# Single and combined edits to a nanobody against cyanophycinase

Target, cyanophycinase from the Microgenomates group (possibly a single domain): MNADIIIGESSGAMIVGEFRPTYQNNKTIVTKGLGILKDTIIEAHYTQRDNHQALRDEMKMSGVEYGIGIDNNTGIIIDTKTYPKKYDVVGSGLVELIKKS

Starting nanobody, numbered sequentially rather than by an antibody scheme: QVQLQESGGGLVQAGGSLRLSCAASGHTDSILQYGWFRQAPGKEREFVGAITVRAGITSYADSVKDRFTISRDNAKNTVYLEMNNLKPEDTAVYYCAAAALITRSPDREEYYNYWGQGTQVTVSS

Backbone model:
């Protein structure tokens, strides 16, 4: 795939990363995503469910360099050639990009 | 389509050491986490420890903590269980398991899709 522009919105964006969180029996598990964004895991409902620590835990579990938290009703527009340096946010909420410390 | 083969089991005296190996073959790129389990005669199978493939995060059952170490050789698709200061109660069949996921509850057998046939470890007094 030669996709230069990727649009992901809320929980629908989570599959775009190399890994994705899923939830089973009230517990987070991490599985493979589509791998369109390398070295990345994406968490939704970021502010609404206070998923700030969850995203950091998921990054640690998976070993990725980057995490993206996306609020409800919010999307991210990414050019794969400039990611992670540049991205655009659309919608009503926030997107936070976190690099592994 | 993943096969796991344990090796390195045997008879060892109390206080001794043993290293088990688990060689993975087949679709090994799908494996995200390995676990070690053991089953003593007449007992339920119990969790020993686990390691995540990419991040190398280890966890251990309390009964083996500080005595057992799990490591992985990325190049050989092999996971090791180094067992030190062995006790008679460590006597069991040891199983390697693999999962296509990462969980914070690595002690739950239902998360593991693939299992080896086991290798016997016997610790004598």

All structures and outcomes are computed predictions, untested by experiment.

## Trial 1

The starting nanobody, the first reference, received tryptophan in place of Thr52 (CDR2) and leucine in place of Arg104 (CDR3). The predicted effect was strongly negative. Thr52 had grazed the target's helical Met61, while Arg104 had rested against it and formed a salt bridge with target Asp57. The variant could not be placed reliably, and either added bulk or lost charge could have been responsible.

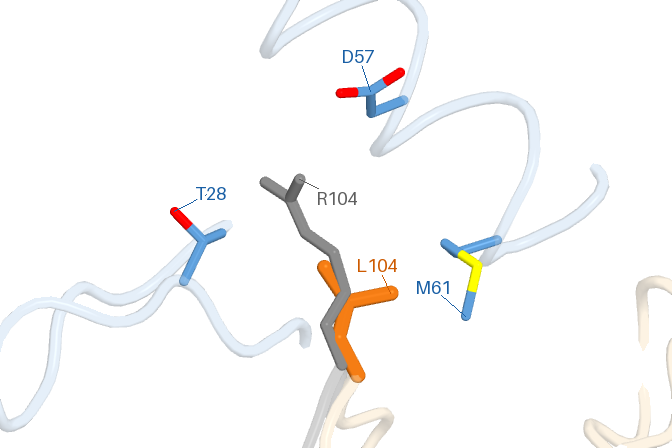
Leucine (orange) in place of Arg104 (gray), with target Thr28, Asp57 and Met61 (blue). The close-ups each come from a single predicted structure, whose polar contacts are dashed; a bond that most other predictions lack is treated as absent in the text.

## Trial 2

Phenylalanine in place of Arg54 (CDR2) had a strongly negative predicted effect. The arginine had formed salt bridges with the target's loop residues Glu18 and Asp39. A neutral ring cannot pair with these acids, which probably explains why no dependable pose emerged.

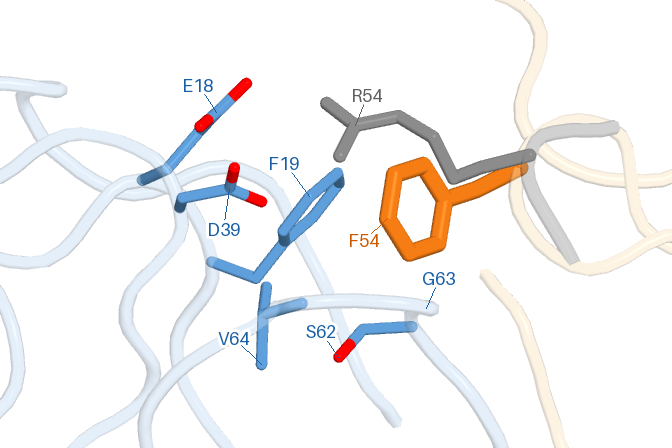
Phenylalanine in place of Arg54, overlaid on the reference pose near target Glu18 and Asp39.

## Trial 3

With aspartate in place of Ile102 (CDR3), the predicted effect was strongly negative. Ile102 had lain against target Val30 and Met61, its backbone hydrogen-bonded to that of Val30. The binding mode became uncertain, plausibly because a carboxylate is costly to bury among nonpolar groups.

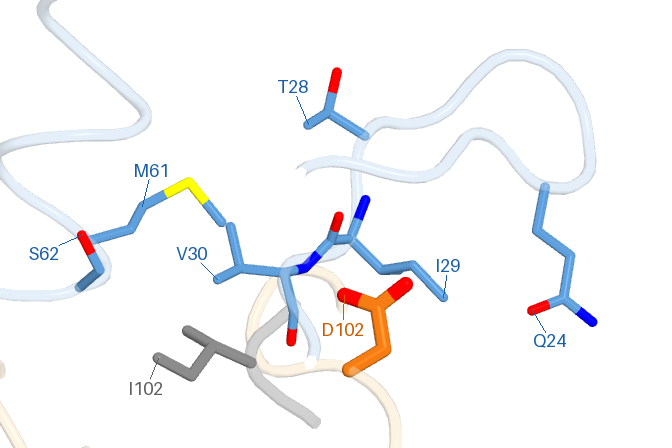
Aspartate in place of Ile102, overlaid on the reference pose near target Val30 and Met61.

## Trial 4

Lysine in place of Thr52, aspartate in place of Ser105 and isoleucine in place of Tyr111 together had a negative predicted effect. In CDR3, Ser105 had hydrogen-bonded to target Lys27 and Tyr111 had covered target Ile29, both on a strand. Without a reliable pose, the contributions could not be separated.

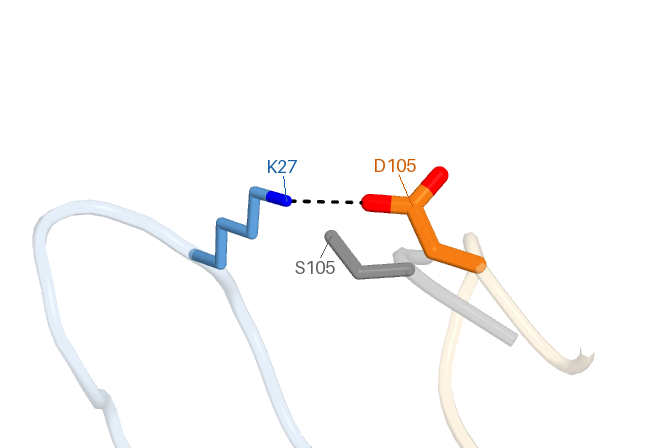
Aspartate in place of Ser105, with target Lys27.

## Trial 5

For tryptophan in place of Leu32 (CDR1), the prediction was strongly negative. Leucine had nestled against the target's strand residues Phe19, Thr31 and Lys32. No convincing complex resulted, suggesting that the indole was too large for this site.

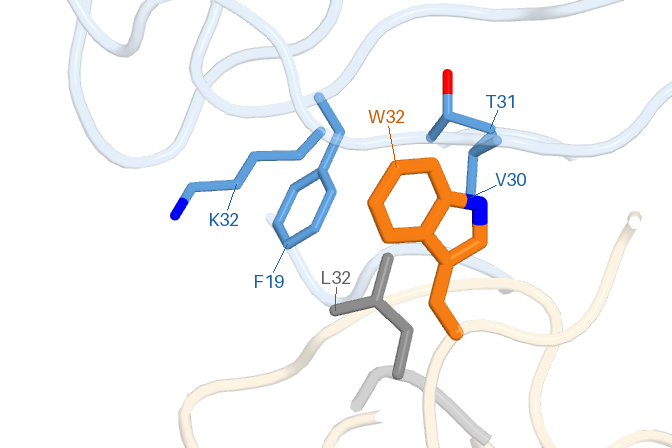
Tryptophan in place of Leu32, with target Phe19, Thr31 and Lys32.

## Trial 6

Proline in place of Ala55 (CDR2) produced a strongly negative predicted effect. Alanine had only brushed target Lys60, Met61 and Gly63, too lightly to explain the loss of a reliable pose. Proline may instead have distorted the CDR2 backbone.

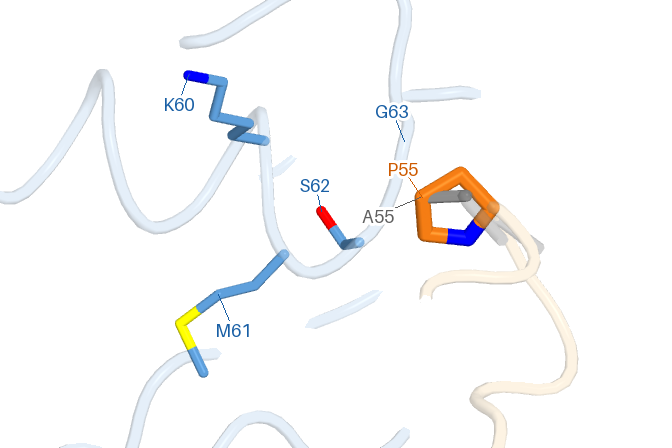
Proline in place of Ala55, with target Lys60, Met61 and Gly63.

## Trial 7

The predicted effect of isoleucine in place of Asp29 (CDR1) was strongly negative. Asp29 had shared a hydrogen bond, involving backbone, with target Lys32. The variant's placement was uncertain, perhaps because a branched, nonpolar residue disfavored that local geometry.

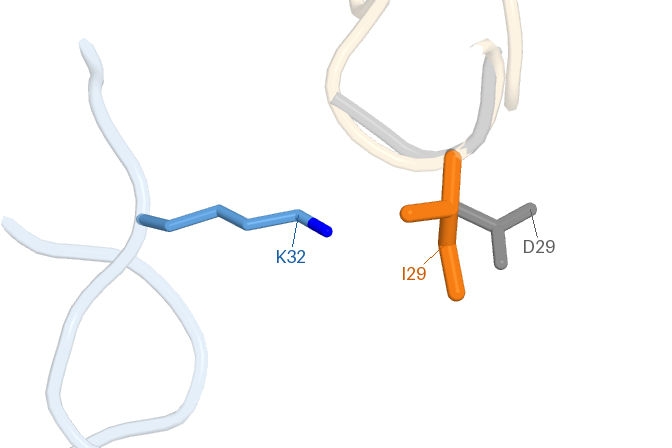
Isoleucine in place of Asp29, overlaid on the reference pose near target Lys32.

## Trial 8

Tyrosine in place of Asp29 gave a strongly negative prediction. With no trustworthy pose, the hydrogen bond to target Lys32 could not be assessed. Both replacements were larger and neutral, suggesting that aspartate's compactness or charge mattered.

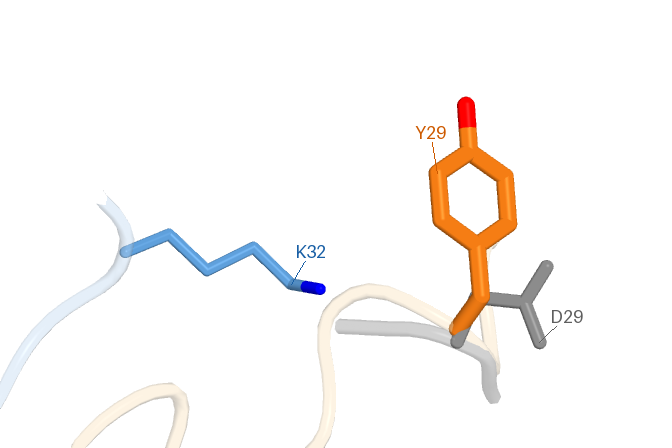
Tyrosine in place of Asp29, with target Lys32.

## Trial 9

With proline in place of Arg54, the predicted effect was strongly negative. The complex was poorly defined. Like phenylalanine, proline offered no charge to target Glu18 and Asp39, and it may also have constrained the loop.

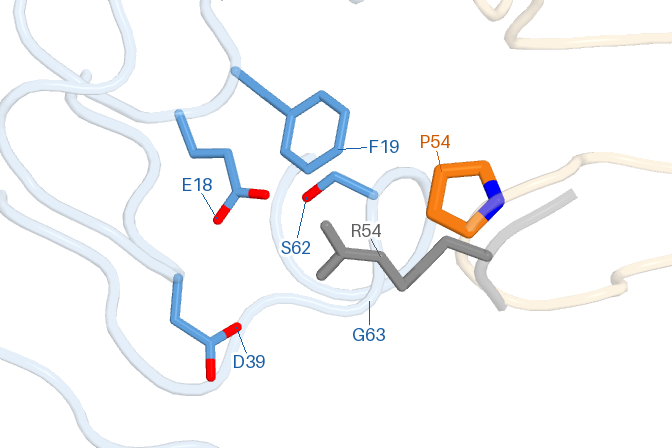
Proline in place of Arg54, with target Glu18 and Asp39.

## Trial 10

This trial combined serine in place of Ala55, glycine in place of Leu101 (CDR3) and valine in place of Ser105. The predicted effect was strongly negative. Glycine removed the side chain that had met target Ile29, and valine lacked serine's hydroxyl for bonding to target Lys27. The pose was unreliable, and no single edit could be blamed.

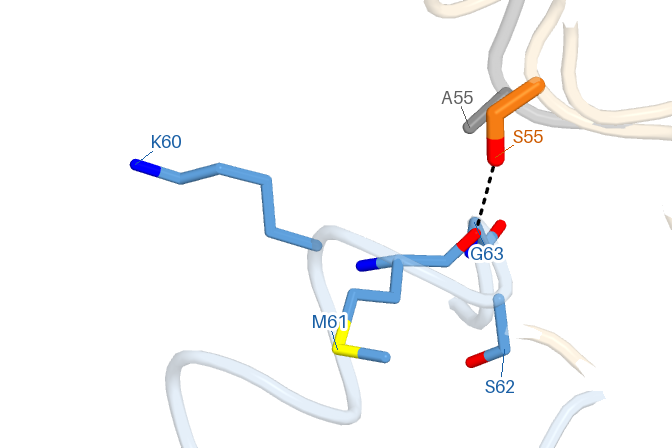
Serine in place of Ala55, with target Lys60, Met61 and Gly63.

## Trial 11

Glutamate in place of Ser105 had a positive predicted effect. The hydrogen bond to target Lys27 gave way to side-chain packing, and the binder's Arg108 no longer lay close to that like-charged lysine. Relief of repulsion may have helped, although no salt bridge appeared. Aspartate had been tried here only alongside other edits, so the two acids could not be compared directly. This variant became the reference.

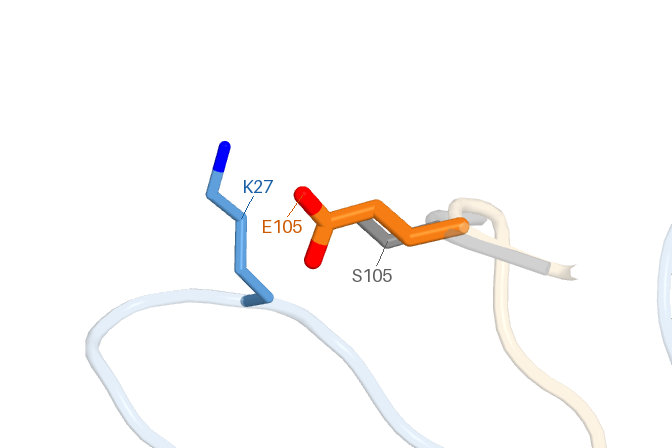
Glutamate in place of Ser105, with target Lys27.

## Trial 12

Tyrosine in place of Leu32, proline in place of Ala55 and valine in place of Ile102 jointly gave a strongly negative prediction. No dependable pose remained. Proline had already been unfavorable alone, so little could be inferred about the larger ring beside target Phe19 or the shorter side chain beside target Val30.

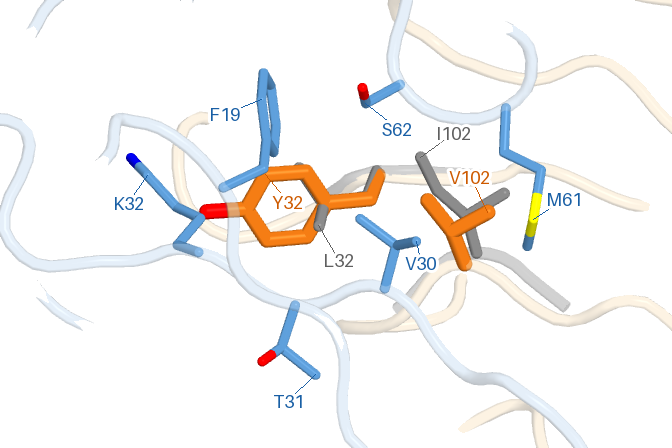
Tyrosine in place of Leu32 and valine in place of Ile102, overlaid on the reference pose near target Phe19, Val30 and Met61.

## Trial 13

For asparagine in place of Leu32 with leucine in place of Arg104, the predicted effect was strongly negative. The pair put a polar amide where leucine had met target Phe19 and removed the positive charge near target Asp57. The pose was uncertain, and neither edit was tested alone.

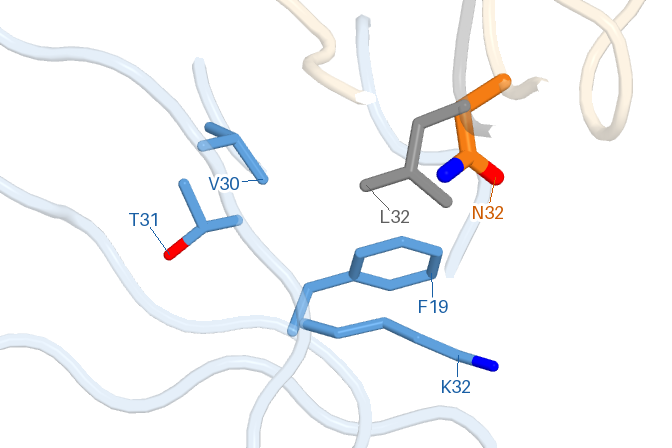
Asparagine in place of Leu32, with target Phe19, Thr31 and Lys32.

## Trial 14

The predicted effect of methionine in place of Leu101 was negative. Methionine still touched target Ile29, but the binder's Tyr111 no longer did. The flexible, unbranched chain may have supported this hydrophobic cluster less well.

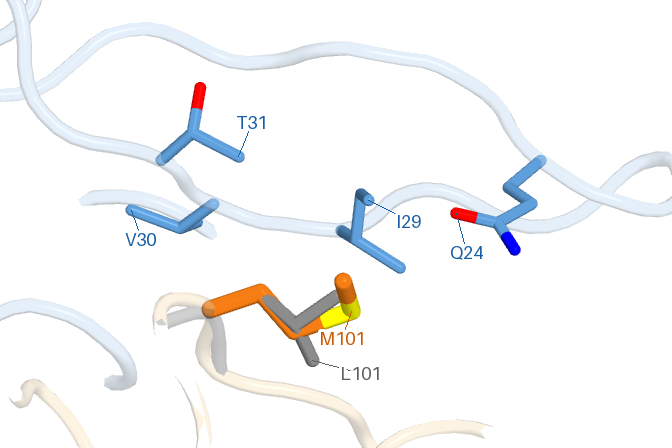
Methionine in place of Leu101, with target Ile29.

## Trial 15

Lysine in place of Arg54, together with asparagine in place of Ala100 (CDR3), had a positive predicted effect. Lysine kept the salt bridges to target Glu18 and Asp39 and the contacts with Phe19 and Gly63, and additionally reached Val64. Asparagine, like alanine, only skimmed target Thr31. The closer fit of lysine was a possible explanation, but it was not isolated. Both edits entered the reference.

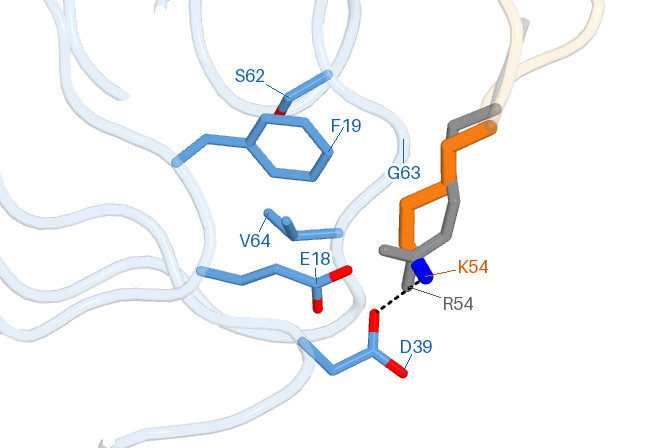
Lysine in place of Arg54, with target Glu18, Phe19, Asp39 and Val64.

## Trial 16

Serine in place of Thr52, glycine in place of Ile102 and leucine in place of Thr103 (CDR3) yielded a strongly negative prediction. The threonines had made only glancing contacts, with target Met61 and Ile29 respectively. Removing the isoleucine side chain from target Val30 and Met61 was a plausible, unproven cause of the unreliable pose.

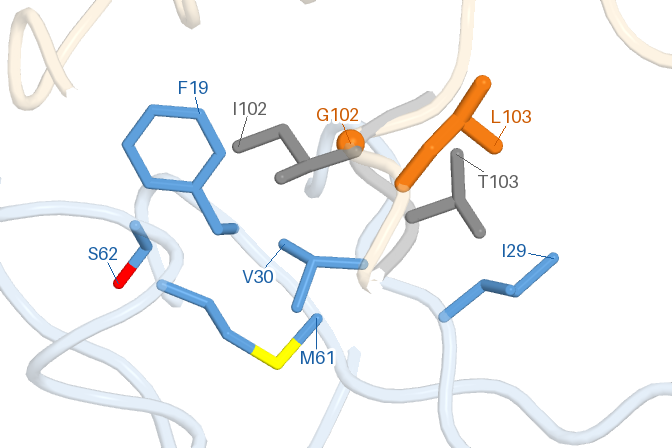
Glycine in place of Ile102 and leucine in place of Thr103, overlaid on the reference pose near target Ile29, Val30 and Met61.

## Trial 17

With methionine in place of Thr52, isoleucine in place of Leu101 and lysine in place of Arg104, the predicted effect was positive. Met52 now pressed against target Met61, and Ile101 maintained contact with target Ile29. Lys104 stayed against Met61 but lacked arginine's salt bridge to target Asp57.

Elsewhere, the binder's Ile102 gained contact with target Phe19 and Ser62, while its Lys54 reached Ser62 and lost the bridge to Glu18. Broader packing may have outweighed the lost ion pairs, although no edit could be credited individually. All three were carried forward.

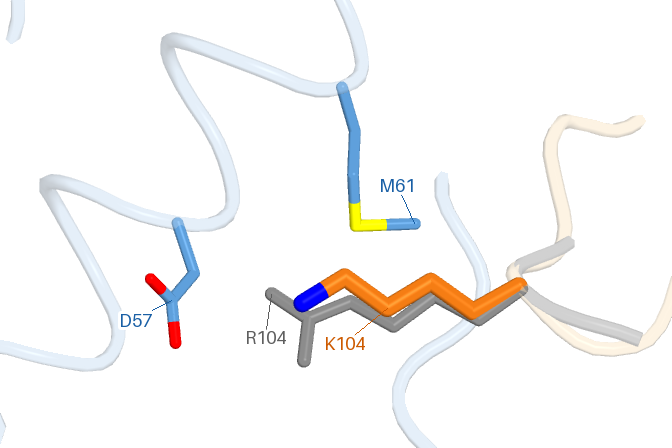
Lysine in place of Arg104, with target Asp57 and Met61.

## Final design and target preferences

The best design came from trial 17 and carried Met52, Lys54, Asn100, Ile101, Lys104 and Glu105. It was predicted to be far better than the start, with a confidently modelled interface.

Final sequence: QVQLQESGGGLVQAGGSLRLSCAASGHTDSILQYGWFRQAPGKEREFVGAIMVKAGITSYADSVKDRFTISRDNAKNTVYLEMNNLKPEDTAVYYCAAANIITKEPDREEYYNYWGQGTQVTVSS

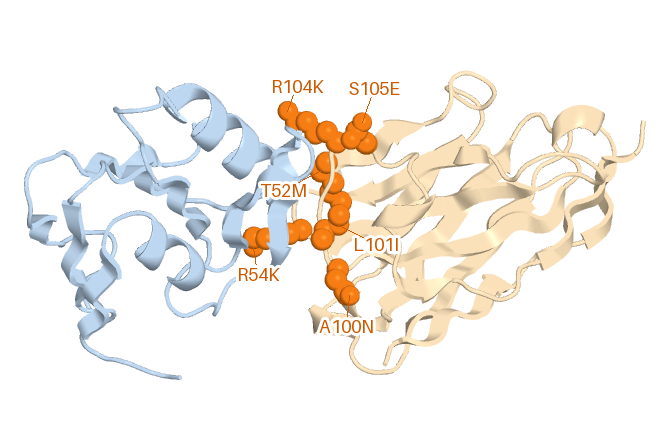
The final complex, with the target in pale blue, the binder in pale orange and the changed side chains as orange spheres.

The predictions favored aliphatic side chains against the target's strands and adjoining helix. Binder Leu32 met Phe19, Thr31 and Lys32, while Ile102 met Phe19, Val30, Met61 and Ser62 and bonded to the Val30 backbone. A branched residue at binder position 101, together with Tyr111, suited target Ile29. Binder Met52 and Lys104 lay against target Met61, and Ile57 against Lys60.

Among polar positions, the predictions favored a long, positive side chain at binder position 54 near target Asp39, glutamate at 105 beside target Lys27, and retention of Asp29 beside target Lys32. The salt bridges to target Glu18 and Asp57 appeared dispensable in the final combination.

Single edits argued against phenylalanine or proline at binder position 54, proline at 55, tryptophan at 32, isoleucine or tyrosine at 29, methionine at 101 and aspartate at 102.